# Reshaping a helical minibinder against a fungal ferroxidase

The binder covers a face of an Exobasidiomycetes ferroxidase built mainly from β-strands, where exposed hydrophobic side chains lie among polar and charged ones. All structures and binding effects described here are computed, not measured.

Target sequence: MSAARLLPRLARPCTLGLRAPAARVALARAMPRAALAHASLPRRSEQLRLYSDHHREPEYVASKVSPEEYHAAADRALDALTDYLELLTEEHPGANMEREAEYSSGVLNLRLGDAGTYVINKQPPNQQIWLSSPTSGPKRFDYDGTHGIWFWSKEGQVTTLKELLDTELSEVFATTVEVDLEGED

Starting binder sequence: SLRELVDQMFEMIFDFSDDPEDLRELSRIMREILEENRGSGNFEEALEAFKRRAREFRERRRQ

This is the structural model for those sequences.
């Protein structure tokens, strides 16, 4: 039994729905919105990024969507993520079978034994996904409805939910991890 | 419900401080409470346990 069978979603993503992730990043510049919460103005780090970019626009902008759109987008991401993490932890359960993924009532718990536990949940009033990482601490991800991306930014640094999980989980599992936030078409 | 428990704990964490070390420690406490409450279903007890540990953390930090 090989890890490759459990990891087809890690090593060979489904061809459907995964076309052009790089193109989505490039298209992020189409519509500027000064749009987060009480601080609609970009922080100084975002100003530096805008200054150095010929387009003078942030790459991702938090969207305000209907509650129905928010739940559809958040549930799609967390359902896909849960499915992926269930397979990952089945293939790599740890020495004492301690690794598991559990999704209930909009809260995803990813238990990784000594590496700690991730807690990821929907936050509908803010139209966000909130994450507690044992590695990088808590983060609040906004939704960019134009690009279909969950992102976090602070002081000019931008991280997507996928990038954070790919990076941190690859270290925990000591192999390439590429999480699925899209699911099937 | 579990969602309400997690929502309230996260809100208290983000309201507590902007200091990354504080956020990391309170987030760790939240994760411990969720593990301790696993299977119990007593979310009010879990929330009170979190509030108690967060208060104790604040007292040690801001003497």
């Amino acid at each position: 039994m090989s890890a490759a069978r459990l990891l087809p979603r890690l090593a060979r993503p489904c061809t459907l729905g995964l076309r052009a992730p790089a193109a989505r990043v490039a298209l992020a510049r189409a519509m500027p919105r000064a749009a987060l919460a009480h601080a609609s103005l970009p922080r100084r780090s975002e100003q530096l990024r805008l200054y150095s970019d010929h387009h003078r626009e942030p790459e991702y902008v938090a969207s305000k969507v209907s509650p129905e759109e928010y739940h559809a987008a958040a549930d799609r991401a967390l359902d896909a993520l849960t499915d992926y993490l269930e397979l990952l932890t089945e293939e790599h359960p740890g020495a004492n079978m301690e690794r598991e993924a559990e999704y209930s009532s909009g809260v995803l718990n990813l238990r990784l034994g000594d590496a700690g536990t991730y807690v990821i949940n929907k936050q509908p009033p803010n139209q966000q996904i909130w994450l507690s990482s044992p590695t990088s601490g808590p983060k609040r991800f906004d939704y960019d409805g134009t690009h279909g991306i969950w992102f976090w930014s602070k002081e000019g640094q931008v991280t997507t939910l996928k990038e954070l999980l790919d990076t941190e989980l690859s270290e925990v599992f000591a192999t390439t991890v590429e999480v699925d936030l899209e699911g099937e078409d | 419900s579990l969602r309400e428990l997690v929502d309230q704990m996260f809100e208290m964490i983000f309201d507590f401080s902007d200091d990354p070390e504080d956020l990391r420690e309170l987030s760790r406490i939240m994760r411990e409470i969720l593990e301790e409450n696993r299977g119990s279903g007593n979310f009010e007890e879990a929330l009170e346990a979190f509030k108690r540990r967060a208060r104790e953390f604040r007292e040690r930090r801001r003497q």

The binder's first helix lies across target V107, N121 and W130, and its second across target V119, S132 and P138. Each candidate is made from the best design so far, called the reference, and compared with it.

## D7S and R24K

With D7S and R24K, predicted binding is stronger. In helix 1, S7 hydrogen-bonds to target Q123, whereas D7 bonded to N121. In helix 2, R24 only grazed the target, but K24 donates a hydrogen bond to the backbone of target T135. Binder R38 also gains a salt bridge with target E102. Either substitution could be responsible, and both enter the reference.

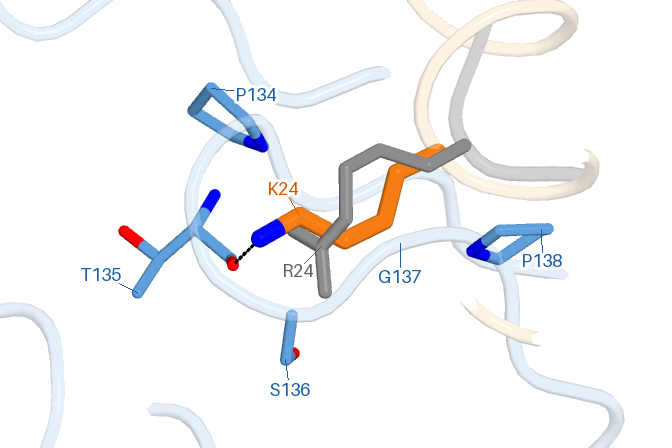
R24K beside target T135 to P138, with the old side chain gray, the new one orange and target residues blue. The close-ups each come from a single predicted structure, whose polar contacts are dashed; the text follows the consensus of the predictions, so the two can differ.

## R3A, F10W and L34Y

Combining R3A, F10W and L34Y makes predicted binding much weaker. A3 gives up the arginine's contact with target P124, and Y34 moves from target V119 to V107 and N109. W10 keeps most of the phenylalanine's neighbors and hydrogen-bonds to target N121, but binder L2 and E11 lose their packing. The larger rings may crowd the interface.

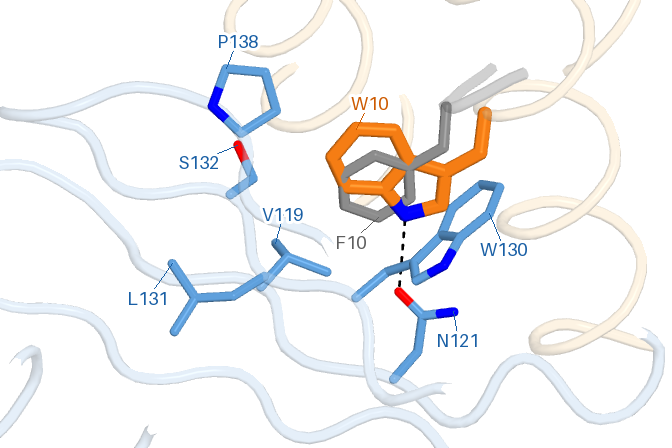
F10W among target N121, W130, L131, S132 and P138.

## V6K and E35L

Predicted binding is much weaker with V6K and E35L, and the binder cannot be placed reliably. In the reference, V6 rests against target V107 and N121, while E35 pairs with target R111. Burying a lysine's charge or removing that salt bridge could each be costly.

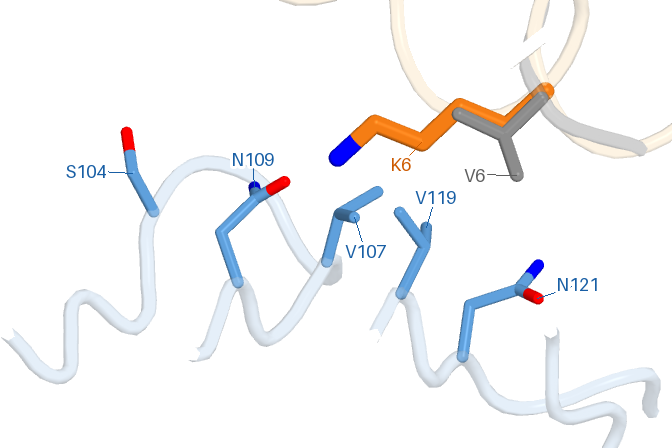
V6K, overlaid on the reference pose, near target V107, V119 and N121.

## V6F, F10W and R31A

The candidate carrying V6F, F10W and R31A shows much weaker predicted binding. F6 trades target V107 for V119, W10 loses target N121, and A31 scarcely reaches target T117, where the arginine lay. Binder S27 also loses its hydrogen bond to target S132. Enlarging two side chains on one helical face may keep the binder from settling.

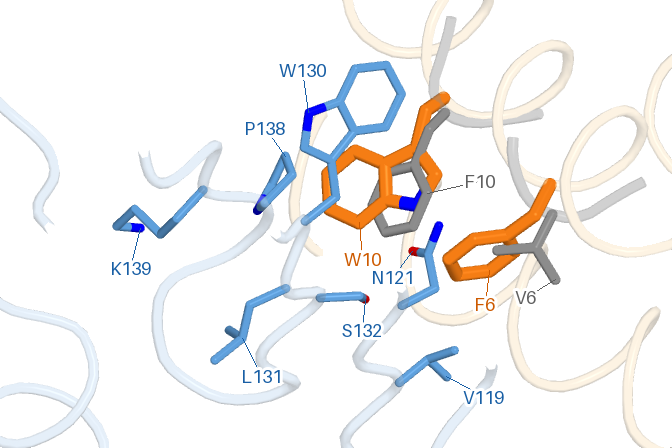
V6F and F10W near target V119, N121, W130 and P138.

## F14E and K24S

F14E with K24S leaves predicted binding much weaker. F14 lay against target W130, P138 and R140, whereas E14 has only a salt bridge to R140. S24 loses the lysine's bond to the target T135 backbone. An exposed ion pair probably compensates poorly for a buried aromatic ring, though the serine may share the blame.

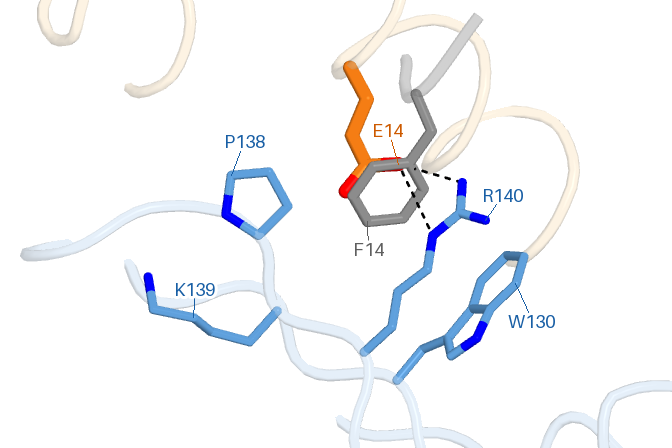
F14E beside target W130, P138, K139 and R140.

## E11F and R38Y

For E11F and R38Y, predicted binding is weaker. F11 touches target W130, as the glutamate already did, so its ring finds no new partner. In the loop after helix 2, Y38 replaces salt bridges to target E100 and E102 with packing and a hydrogen bond to E102 alone. The contacts do not establish which change matters.

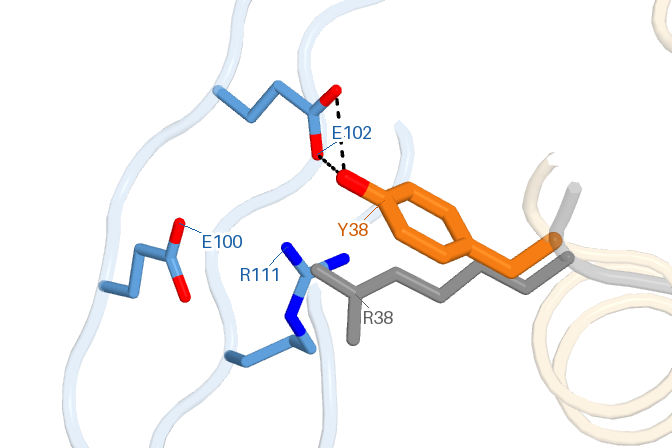
R38Y near target E100, E102 and R111.

## L2F and S27N

Predicted binding weakens with L2F and S27N. F2 retains target V107 but loses S105. N27 preserves the serine's hydrogen bond to target S132 and its contact with P138. Such small differences leave the result largely unexplained.

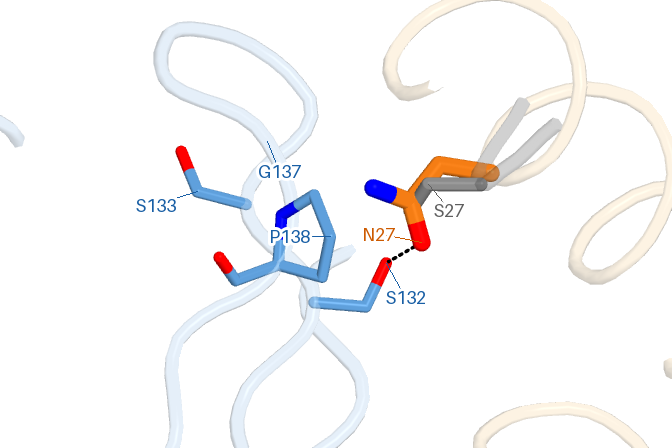
S27N beside target S132, S133, G137 and P138.

## P20D and R58M

P20D and R58M together give stronger predicted binding. P20 had no lasting target contact, but D20 forms a salt bridge with target K154. Aspartate also suits the start of a helix, where its charge complements exposed backbone amides. Position 58, in helix 3, stays clear of the target before and after. The new ion pair is the likelier explanation, and both substitutions carry forward.

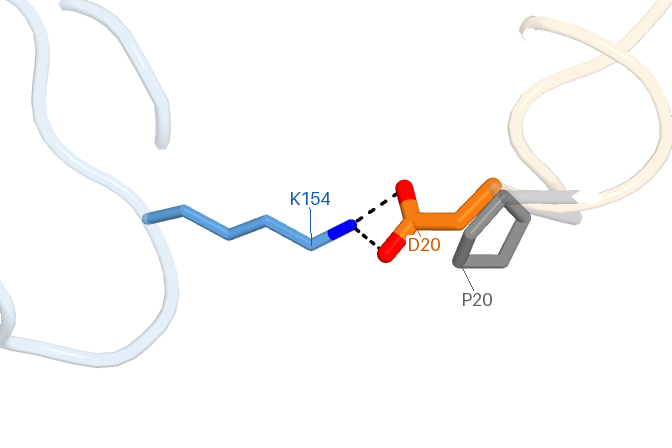
P20D and target K154.

## R3N and L23F

This candidate, R3N with L23F, has weaker predicted binding. R3 only brushed the target, whereas N3 hydrogen-bonds to the backbone of target G106 and K122. F23 meets target P138 as leucine did, but binder S27 loses that contact and binder K24 leaves target S136. The larger ring may nudge helix 2 away, outweighing the new bonds.

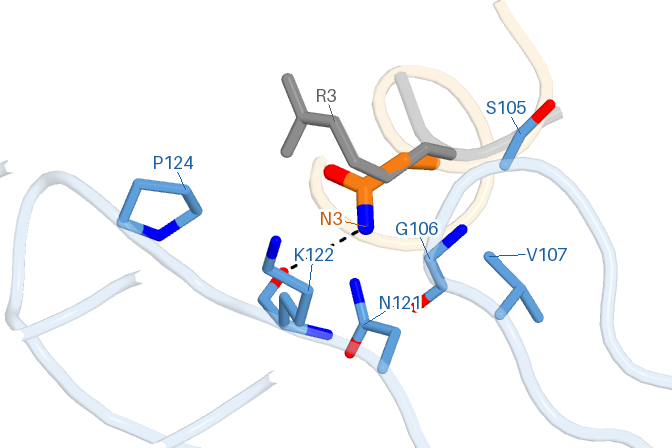
R3N near target G106, V107, K122 and P124.

## F10L and F14W

Predicted binding becomes stronger with F10L and F14W. L10 keeps only target W130 from the phenylalanine's broader set of neighbors. One turn along the helix, W14 retains target W130, P138 and R140 and adds K139. Binder R3 gains hydrogen bonds to target K122 and Q123, although binder S27 loses its contacts. Shrinking one side chain may make room to enlarge the other, and the pair joins the reference.

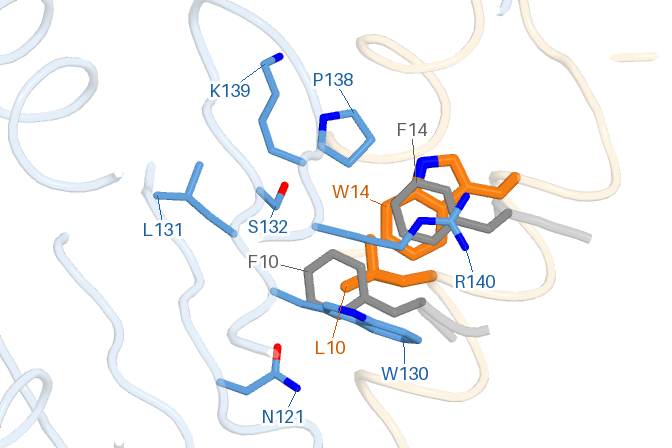
F10L and F14W around target W130, P138, K139 and R140.

## V6A and E11S

Introducing V6A and E11S makes predicted binding much weaker. The binder shifts: A6 touches target V119 instead of V107 and N121, and S11 leaves target W130 to bond with Q123. Binder R3 swings from target K122 to E102. The smaller side chains may no longer hold helix 1 in register.

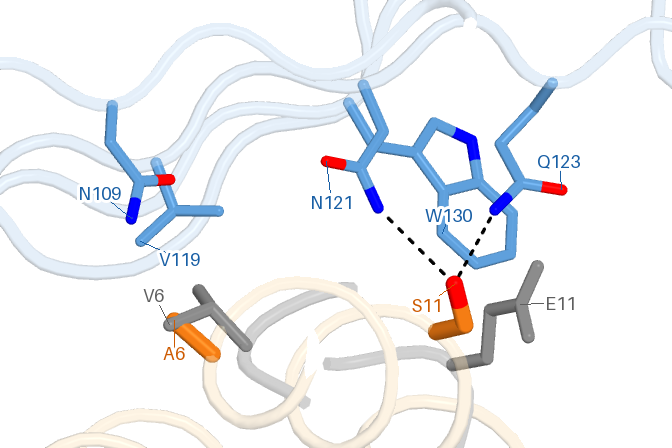
V6A and E11S near target V119, N121, Q123 and W130, with the old binder overlaid on the new pose.

## L2Y and R3M

With L2Y and R3M, predicted binding is much weaker. Y2 keeps the leucine's contacts and adds a hydrogen bond to target N109. M3 stays against target K122 and P124, but cannot make the arginine's hydrogen bonds. Farther away, binder D20 and K24 lose their polar links, suggesting that a change at one end disturbs the fit at the other.

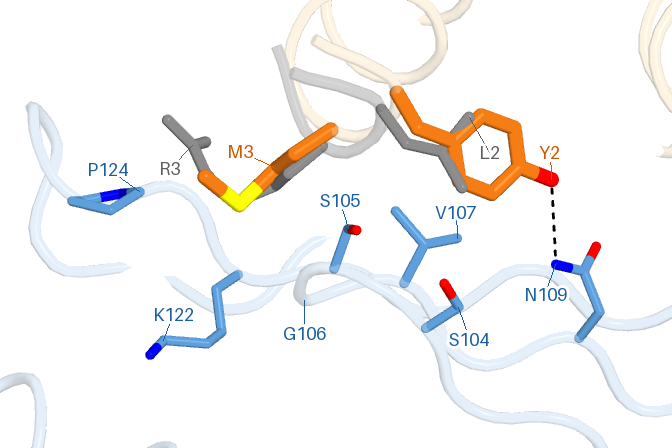
L2Y and R3M near target V107, N109, K122 and P124.

## E11R, R31G and L34T

The combination of E11R, R31G and L34T yields stronger predicted binding. R11 still lies against target W130, and arginine is well suited to an aromatic face. T34 keeps the leucine's contact with target V119. G31 surrenders the arginine's hydrogen bonds to target T117 and S132 and its packing with V119 and P134.

Meanwhile, binder S27 regains its bond to target S132 and touches G137, and binder L10 reaches S132. Less bulk may let helix 2 sit closer, although no single substitution can take the credit. All three are retained.

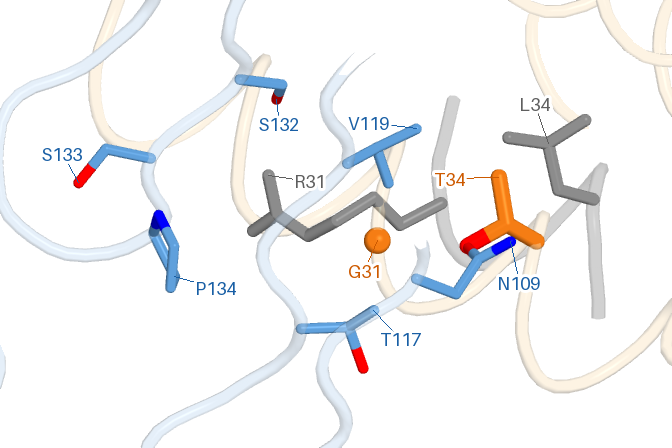
R31G and L34T over target T117, V119, S132 and P134.

## G31K and R38M

G31K and R38M leave predicted binding much weaker, with no dependable model of the complex. Lysine adds a long side chain where glycine just skimmed target T117, and methionine cannot form the salt bridges to target E100 and E102. Crowding at 31 is plausible, though the earlier backgrounds accommodated arginine there.

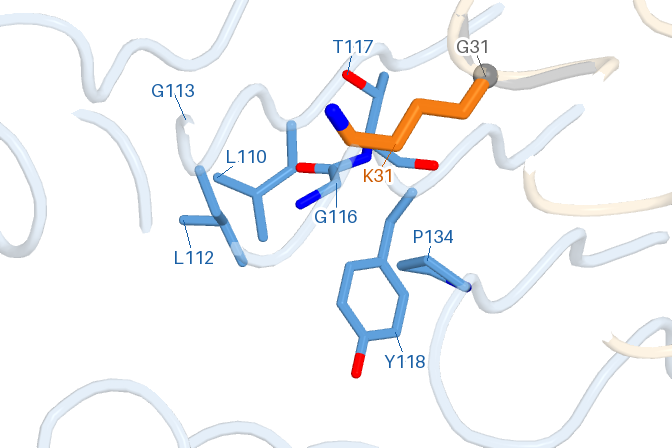
G31K, overlaid on the reference pose, near target G116, T117, Y118 and P134.

## G31T and R38D

Much weaker predicted binding also follows G31T and R38D. T31 makes fuller contact with target T117, but binder V6, L10 and S27 each lose packing elsewhere, as if the branched side chain props the binder up. D38 makes no lasting contact and may be repelled by target E100 and E102.

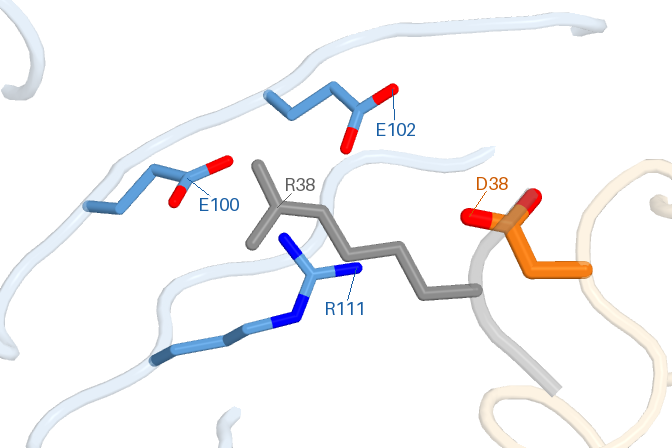
R38D near target E100, E102 and R111.

## R3N and R38G

Predicted binding is essentially unchanged by R3N and R38G, so the reference stands. N3 keeps target V107 and exchanges a hydrogen bond to Q123 for one to the K122 backbone. G38 loses all the arginine's contacts. Those salt bridges thus appear dispensable here, perhaps because repulsion from target R111 offsets them. This points toward position 31 in the two preceding candidates, without isolating it.

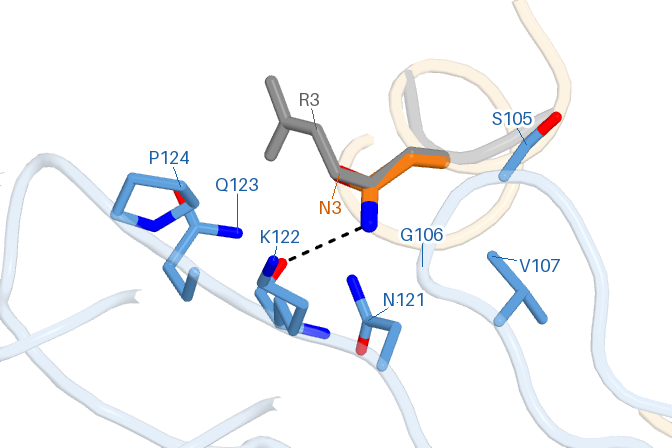
R3N beside target V107, K122, Q123 and P124.

## M30Y and G31H

With M30Y and G31H, predicted binding is much weaker, and no reliable placement emerges. In the reference, flexible M30 lies against target V119 and S132, with G31 close to target T117. Two rigid rings probably demand more room than this surface offers.

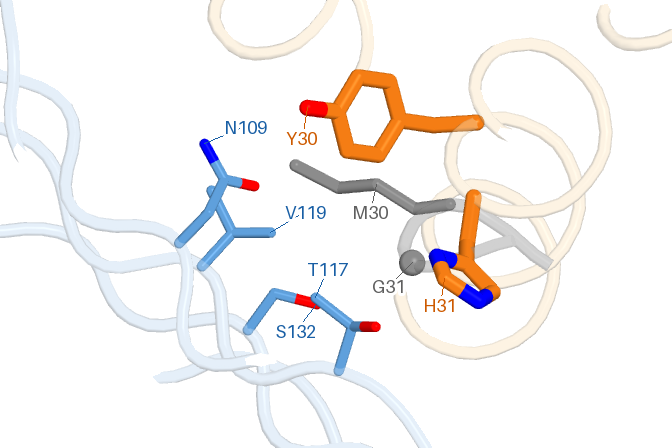
M30Y and G31H near target N109, T117, V119 and S132.

## The resulting design

The best design is the reference established by E11R, R31G and L34T, which also carries D7S, F10L, F14W, P20D, R24K and R58M. Its interface is modelled with confidence, and its predicted binding is much stronger than the starting binder's.

Final binder sequence: SLRELVSQMLRMIWDFSDDDEDLKELSRIMGEITEENRGSGNFEEALEAFKRRAREFMERRRQ

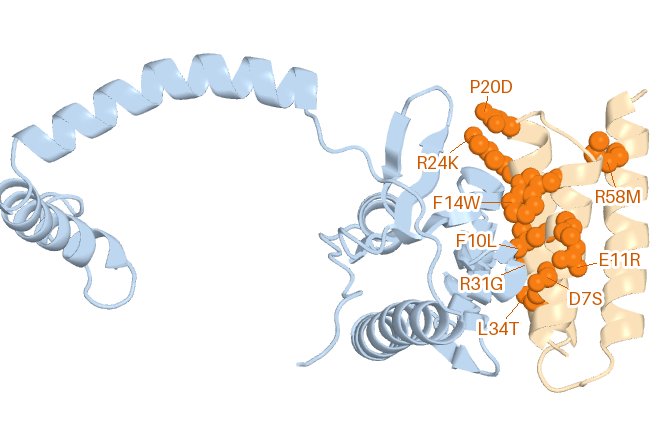
The final complex, with the target pale blue, the binder pale orange and side chains that differ from the start as orange spheres.

## What the predictions favor on this surface

Because the substitutions come in groups, individual preferences remain inferences. Along helix 1, the predictions favor medium-sized aliphatic residues at 2 and 6 against target V107, and leucine at 10 paired with tryptophan at 14 around target W130 and P138. Arginine at 11 also suits W130, while serine at 7 and a polar residue at 3 supply hydrogen bonds around target N121 to Q123.

Along helix 2, they favor aspartate at 20 opposite target K154, leucine at 23 against target P138, lysine at 24 beside target S136, and serine at 27 bonding to target S132. Over target T117 and V119, the preferred arrangement is methionine at 30, glycine at 31 and threonine at 34. Arginine at 38 fits but appears optional.

The changes to avoid are aromatic rings at 2, tryptophan at 10, a different size or charge at 6, an acid at 14, and renewed bulk at 31.